# Side-chain swaps in a minibinder for a helix-turn-helix protein

A lone tryptophan sits among leucines and arginines at the binding site of the target, a helix-turn-helix domain-containing protein from Chloroflexota. Its intended partner is a helical minibinder of 90 residues.

Target sequence: MARTRTHHEETTDREMEPPTELLTVSEVAQRLRVDDTTVRRWIKSGALEAILLPHRGKRQGYRVKKSTLDALIHGTTAVSV

Starting binder: SKELERELEKFMILLEIILTIIRVYDLPTEGYLRYLDRMMEIAKRSLEEVKRLARESGSPVEEEAERRYRKIKRAYEKRRRRVIRKLRQQ

All structures and the effects of all swaps are inferred by computation, with nothing measured.

At the start, the binder's first helix lays Ile13, Glu16, Ile17 and Thr20 against the target's Trp42. Farther along, Ile21 meets target Ile73 and Val24 meets target Leu32, while Tyr35 on the second helix covers the target from Leu72 to Gly75. Each design is made from, and compared with, the best so far, called the reference.

## E16Q and V24Y

Are E16Q and V24Y predicted to harm or help the complex? They harm it severely.

In the starting binder, Glu16 forms a salt bridge with target Arg41 and both hydrogen-bonds to and lies against target Trp42. Glutamine removes the charge, while tyrosine puts a large ring where Val24 meets target Leu32. No reliable pose emerges, and either swap could be responsible.

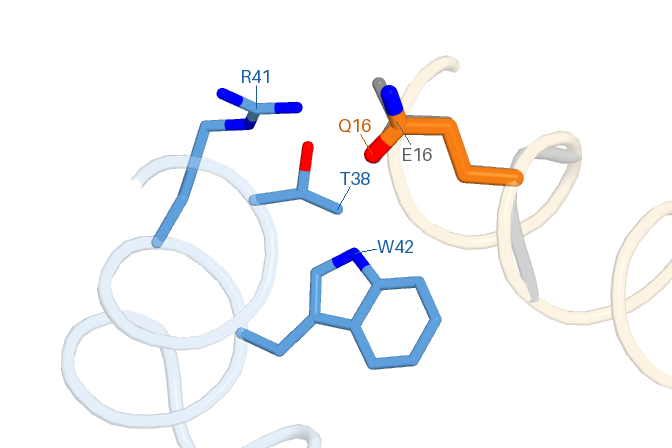
E16Q is laid onto the reference pose, with the old side chain gray, the new one orange, and target Thr38, Arg41 and Trp42 blue. Each close-up shows one of several predicted models, with close polar atoms joined by dashes; the discussion ignores those that don't recur across predictions.

## T29S and Y35T

Gain, loss or no change in predicted binding from T29S with Y35T? A loss.

Binder loop position 29 has no lasting contact with either side chain. Tyr35 hydrogen-bonds to the backbone of target Leu72 and spreads over the following residues. Thr35 still touches Leu72 but bonds to the Gly75 backbone instead. Binder Ile17 and Ile21 also lose target Leu72 and Ile73, respectively. Position 35 is the likelier cause, though it is not isolated.

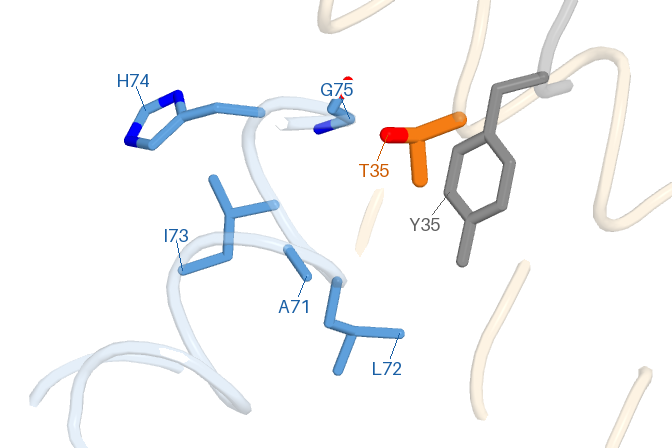
Y35T appears beside the target stretch from Ala71 to Gly75.

## E62F and E66Y

Do E62F and E66Y compromise modelled binding? Yes, badly.

Both sit on the binder's third helix, without steady target contact before or after. Yet the pose shifts: binder Ile17 trades target Leu72 for Ala47, and Ile21 trades target Ile73 for Leu72. Replacing charges with aromatic rings may affect the binder's own structure, but the contacts offer no direct explanation.

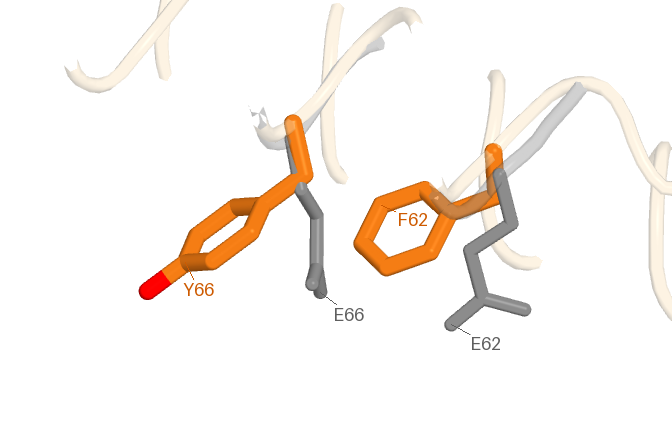
E62F and E66Y are shown with the old binder laid onto the new pose and no target residue near enough to draw.

## T20Y

Does T20Y retain, exceed or fall short of the reference's predicted binding? It falls far short.

Thr20, on the binder's first helix, nestles against target Leu32 and Trp42. With tyrosine there, the binder cannot be placed with confidence. A space that suits a short, branched side chain probably has no room for a ring.

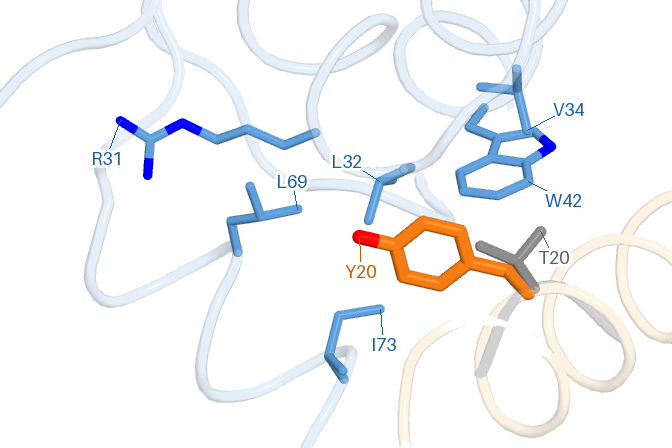
T20Y is overlaid on the reference pose among target Arg31, Leu32, Val34, Trp42, Leu69 and Ile73.

## V24D

Is V24D harmful or helpful to the modelled complex? Very harmful.

Binder Val24 makes a nonpolar contact with target Leu32, and the aspartate design has no dependable pose. The side chains are similar in size, so the likely problem is the cost of pulling a charge out of water and setting it against a leucine.

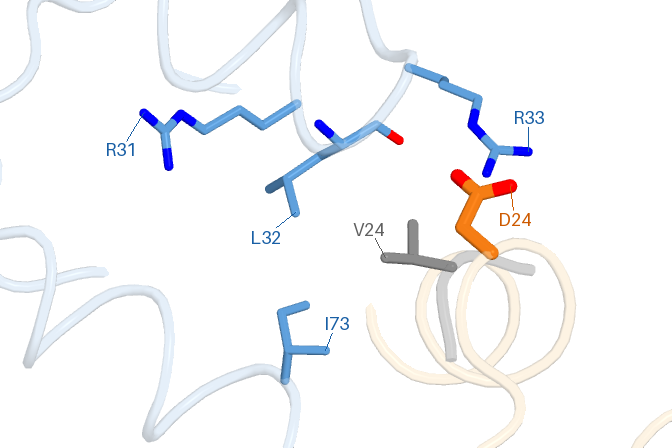
V24D is laid onto the reference pose near target Arg31, Leu32, Arg33 and Ile73.

## Y35G

Does Y35G bring a gain, a loss or no change in computed binding? A gain, and this design becomes the reference.

Glycine gives up the tyrosine's packing and its hydrogen bond to target Leu72, and only grazes target Gly75. The binder resettles: Ile21 moves from target Ile73 to Leu72, and Tyr25 leaves target His74. Removing the side chain may allow a better overall seating. Smaller is not necessarily better, however, since the design containing Thr35 does worse than the start.

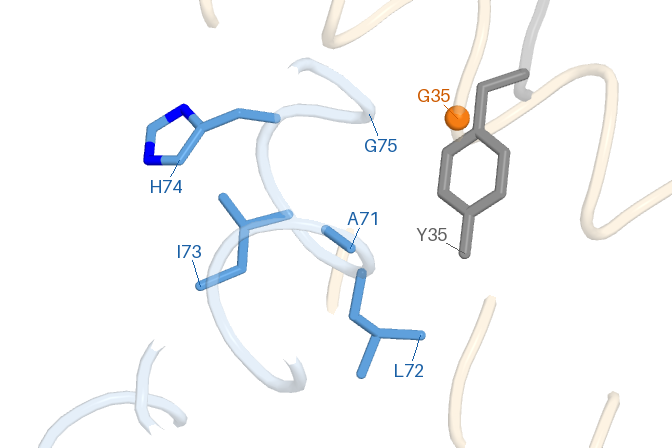
Y35G is shown with target Ala71, Leu72, Ile73, His74 and Gly75.

## I21H

Is I21H expected to compromise binding? Yes, severely.

In the reference, Ile21 of the first helix rests on target Leu72. Histidine lies against target Ile73 instead and hydrogen-bonds to the backbone of Leu72 and Ile73. Those bonds apparently fail to repay the cost of placing a polar ring in a hydrophobic patch.

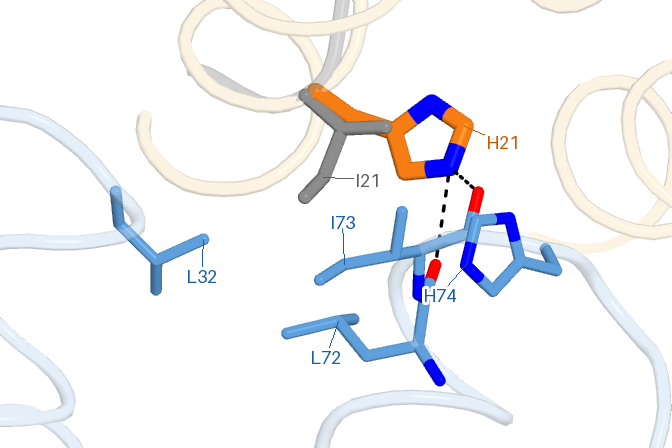
I21H appears with target Leu32, Leu72, Ile73 and His74.

## I17L

Does I17L retain, exceed or fall short of the reference's modelled binding? It roughly retains it, and the reference stands.

Binder Ile17 touches target Trp42 and Leu72. Leucine keeps only the tryptophan, while binder Tyr25 picks up target Leu32. Different branching seems tolerable as long as a nonpolar side chain stays on the indole ring.

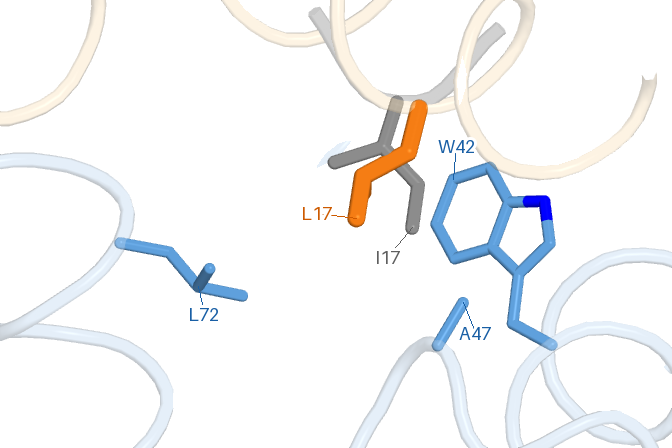
I17L is drawn beside target Trp42, Ala47 and Leu72.

## I21Y and R34S

Are I21Y and R34S harmful or helpful to the predicted complex? Strongly harmful.

The design has no trustworthy pose. In the reference, binder Ile21 meets target Leu72, whereas Arg34 on the second helix has no persistent target contact. A bulky ring at 21 is the natural suspect, as with histidine, but a share for R34S cannot be excluded.

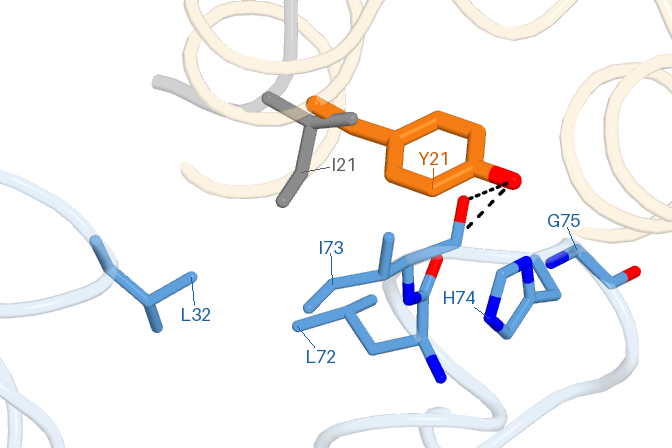
I21Y is shown near target Leu32 and the stretch from Leu72 to Gly75.

## V24Y

Gain, loss or no change in expected binding from V24Y alone? A large loss.

Binder Val24 now lies against target Leu32 and Arg33, and tyrosine leaves the binder's placement uncertain. The ring is probably too large for this end of the first helix. In this reference, it does its damage without E16Q.

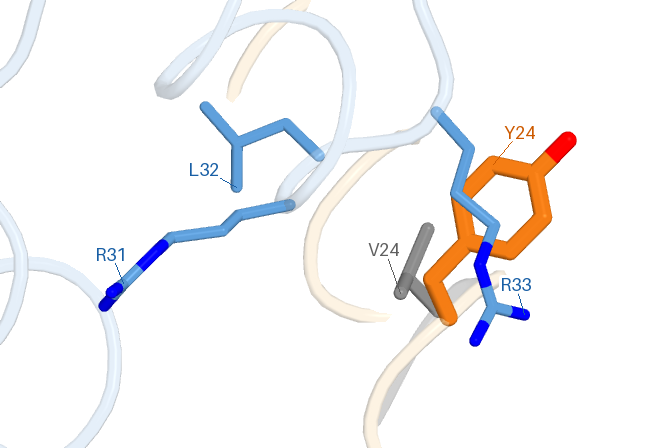
V24Y appears next to target Arg31, Leu32 and Arg33.

## E16Y and I21T

Do E16Y and I21T compromise predicted binding? Yes, heavily.

Tyrosine cannot reproduce the salt bridge from binder Glu16 to target Arg41, and threonine offers target Leu72 less nonpolar surface than Ile21 does. No convincing complex results, and the effects of these first-helix swaps cannot be separated.

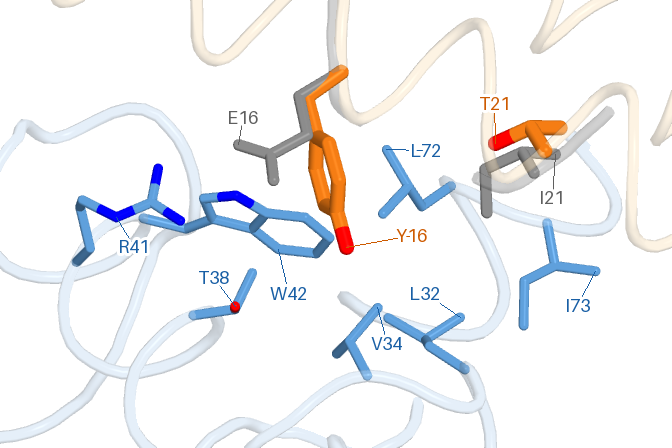
E16Y and I21T are laid onto the reference pose amid target residues including Arg41, Trp42, Leu72 and Ile73.

## E16S and G35E

Does the design with E16S and G35E retain, exceed or fall short of the reference's computed binding? It falls far short.

Serine at binder position 16 is uncharged and probably too short to reach target Arg41. Glutamate at 35 adds bulk and charge where glycine skims target Gly75. Either might explain why no pose is well supported.

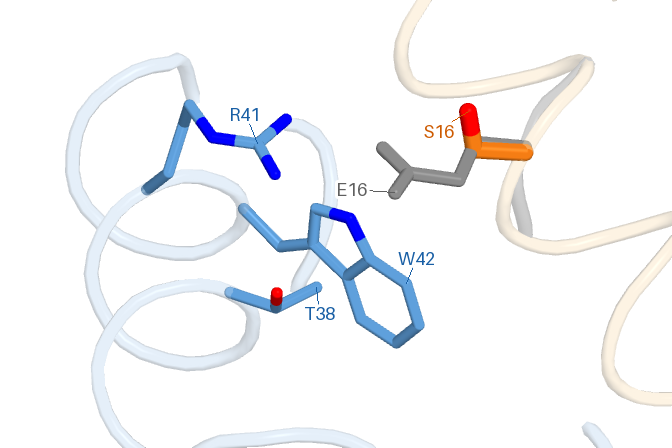
E16S is overlaid on the reference pose by target Thr38, Arg41 and Trp42.

## E16K and G35Y

Should E16K with G35Y harm or help the complex? The prediction is serious harm.

Lysine at binder position 16 would face target Arg41 with a like charge, and Tyr35 undoes the earlier gain. The pose becomes unreliable. Because the starting binder docks with Tyr35 in place, the charge reversal is probably the larger problem.

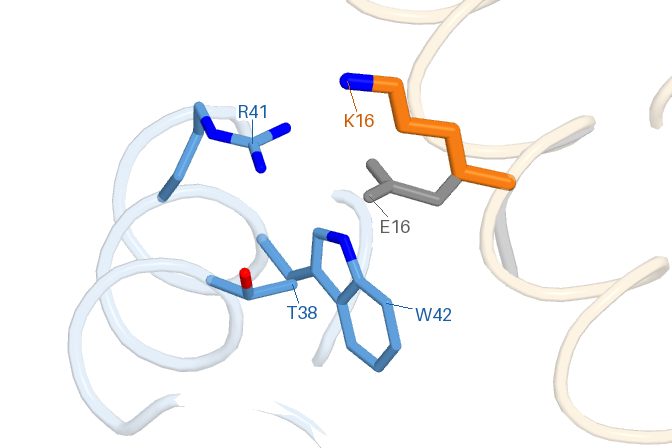
E16K is set on the reference pose with target Thr38, Arg41 and Trp42.

## V24M

Gain, loss or no change in modelled binding from V24M? A steep loss.

Methionine keeps target Leu32 but exchanges Arg33 for Ile73. Meanwhile binder Tyr25 loses target Ile73, and binder Ile13 loses target Arg41. Taken with aspartate and tyrosine, this suggests that position 24 needs compactness as well as hydrophobicity.

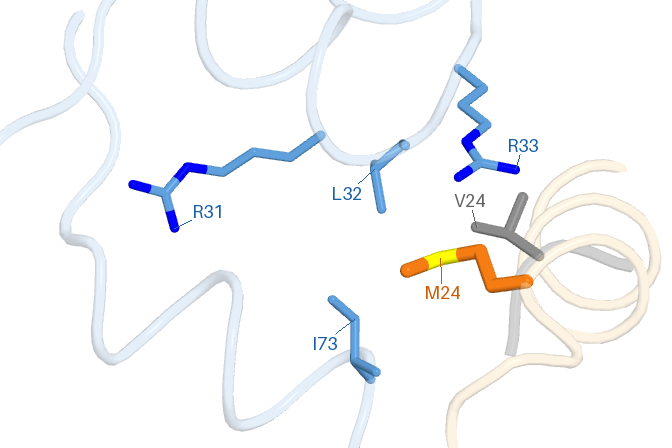
V24M is drawn among target Arg31, Leu32, Arg33 and Ile73.

## E16F

Does E16F compromise computed binding? Yes, greatly.

This design changes binder Glu16 alone, and it finds no credible pose. Phenylalanine could in principle stack on target Trp42, but it can neither hydrogen-bond to the indole as glutamate does nor form a salt bridge with target Arg41. Those polar interactions appear central.

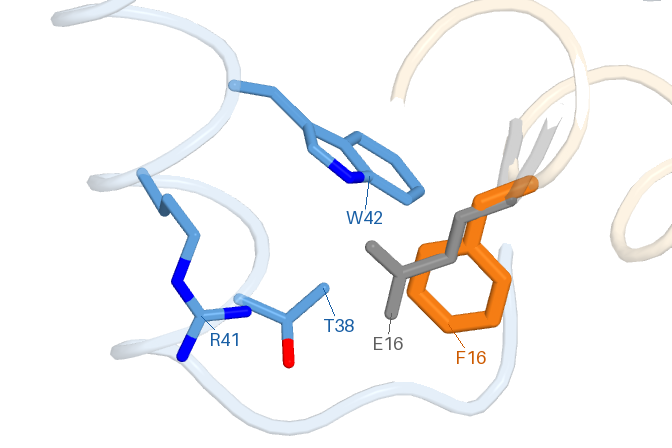
E16F is laid onto the reference pose beside target Thr38, Arg41 and Trp42.

## R23A

Does R23A retain, exceed or fall short of the reference's expected binding? It retains it, more or less, and is not carried forward.

In the starting design, binder Arg23 hydrogen-bonds to the backbone of target Leu32 and Arg33. In the reference it merely brushes those residues and target Val34. Alanine has no steady contact, but there seems to be little left to lose.

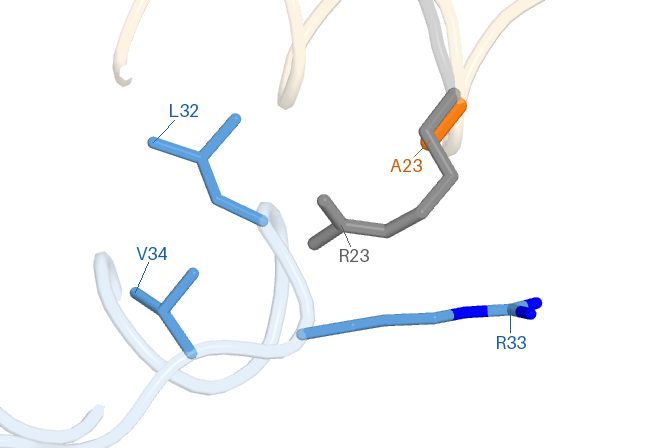
R23A appears with target Leu32, Arg33 and Val34.

## I17V and I42R

Are I17V and I42R predicted to harm or help the complex? They help, and both join Y35G in the new reference.

Binder Val17 keeps isoleucine's contacts with target Trp42 and Leu72, using one carbon fewer. On the second helix, Ile42 has no regular target contact, whereas Arg42 just reaches target Gly46 and Ala47. The gain could come from a snugger fit at 17, a long polar side chain near that loop, or both.

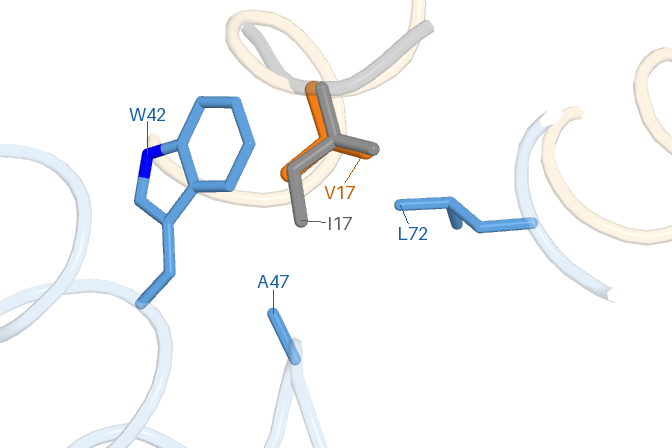
I17V is shown against target Trp42, Ala47 and Leu72.

## I13G

Gain, loss or no change in predicted binding from I13G? A gain, so the swap enters the reference.

Binder Ile13 leans on target Arg41 and Trp42, while glycine makes only glancing contact with Trp42 and Ala47. Binder Leu14 now meets target Ala47, and Arg38 hydrogen-bonds to the backbone of target Thr76. In exchange, binder Val17 and Ile21 leave target Leu72, and binder Tyr32 loses its backbone hydrogen bond with target His74. Less bulk may let the helices settle more favorably, though the contacts alone do not show why the trade pays.

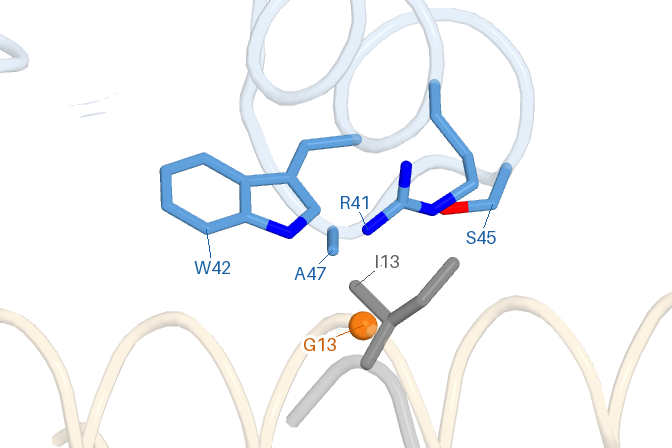
I13G is drawn with target Arg41, Trp42, Ser45 and Ala47.

## Y32F

Does Y32F compromise modelled binding? No, it is about the same, and the reference keeps its tyrosine.

At position 32 of the binder's second helix, either ring only skims target Ile73 and His74. The hydroxyl that distinguishes them appears to contribute little.

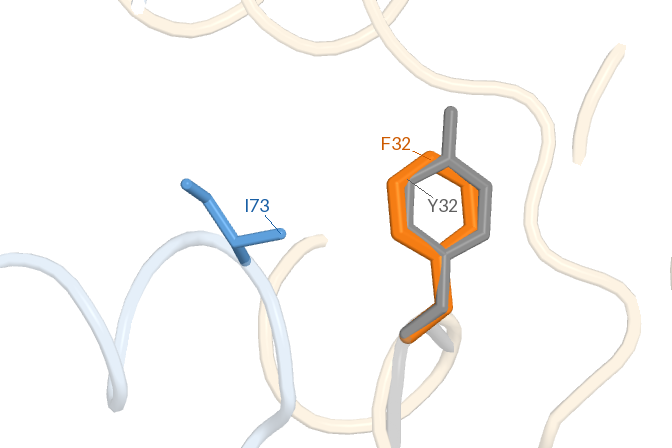
Y32F appears beside target Ile73.

## The best design overall

The best design carries I13G, I17V, Y35G and I42R. Its predicted binding is far better than the start's, and its interface is modelled with confidence.

Final sequence: SKELERELEKFMGLLEVILTIIRVYDLPTEGYLRGLDRMMERAKRSLEEVKRLARESGSPVEEEAERRYRKIKRAYEKRRRRVIRKLRQQ

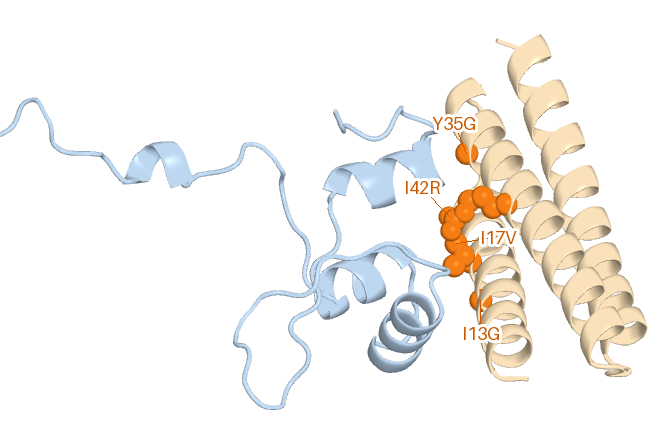
The whole final complex shows the target in pale blue, the binder in pale orange, and side chains that differ from the start as orange spheres.

## What this target wants from a binder

The predictions favor a first helix organized around target Trp42. Binder Glu16 hydrogen-bonds to it and pairs with target Arg41, an aliphatic residue at 17 lies on its ring, and the small Thr20 fits against both it and target Leu32. Binder positions 21 and 24 do best with isoleucine and valine, both branched and nonpolar.

Around this core, binder Leu14 meets target Ala47, Met39 meets target Leu72, and Tyr25 touches target Ile73 while bonding to the backbone of target Arg31. Binder Gly31, Arg34 and Arg38 hydrogen-bond to the target backbone around Gly75 and Thr76. None of these supporting residues is tested alone.

Glycine is favored over the starting residues at binder positions 13 and 35, so more side-chain contact is not always better. Val17 and Arg42 are favored as a pair, while alanine at 23 and phenylalanine at 32 are tolerated. The predictions argue against giving up the acid at 16, placing rings at 20, 21 or 24, adding negative charge or length at 24, and making the distant glutamates at 62 and 66 aromatic together.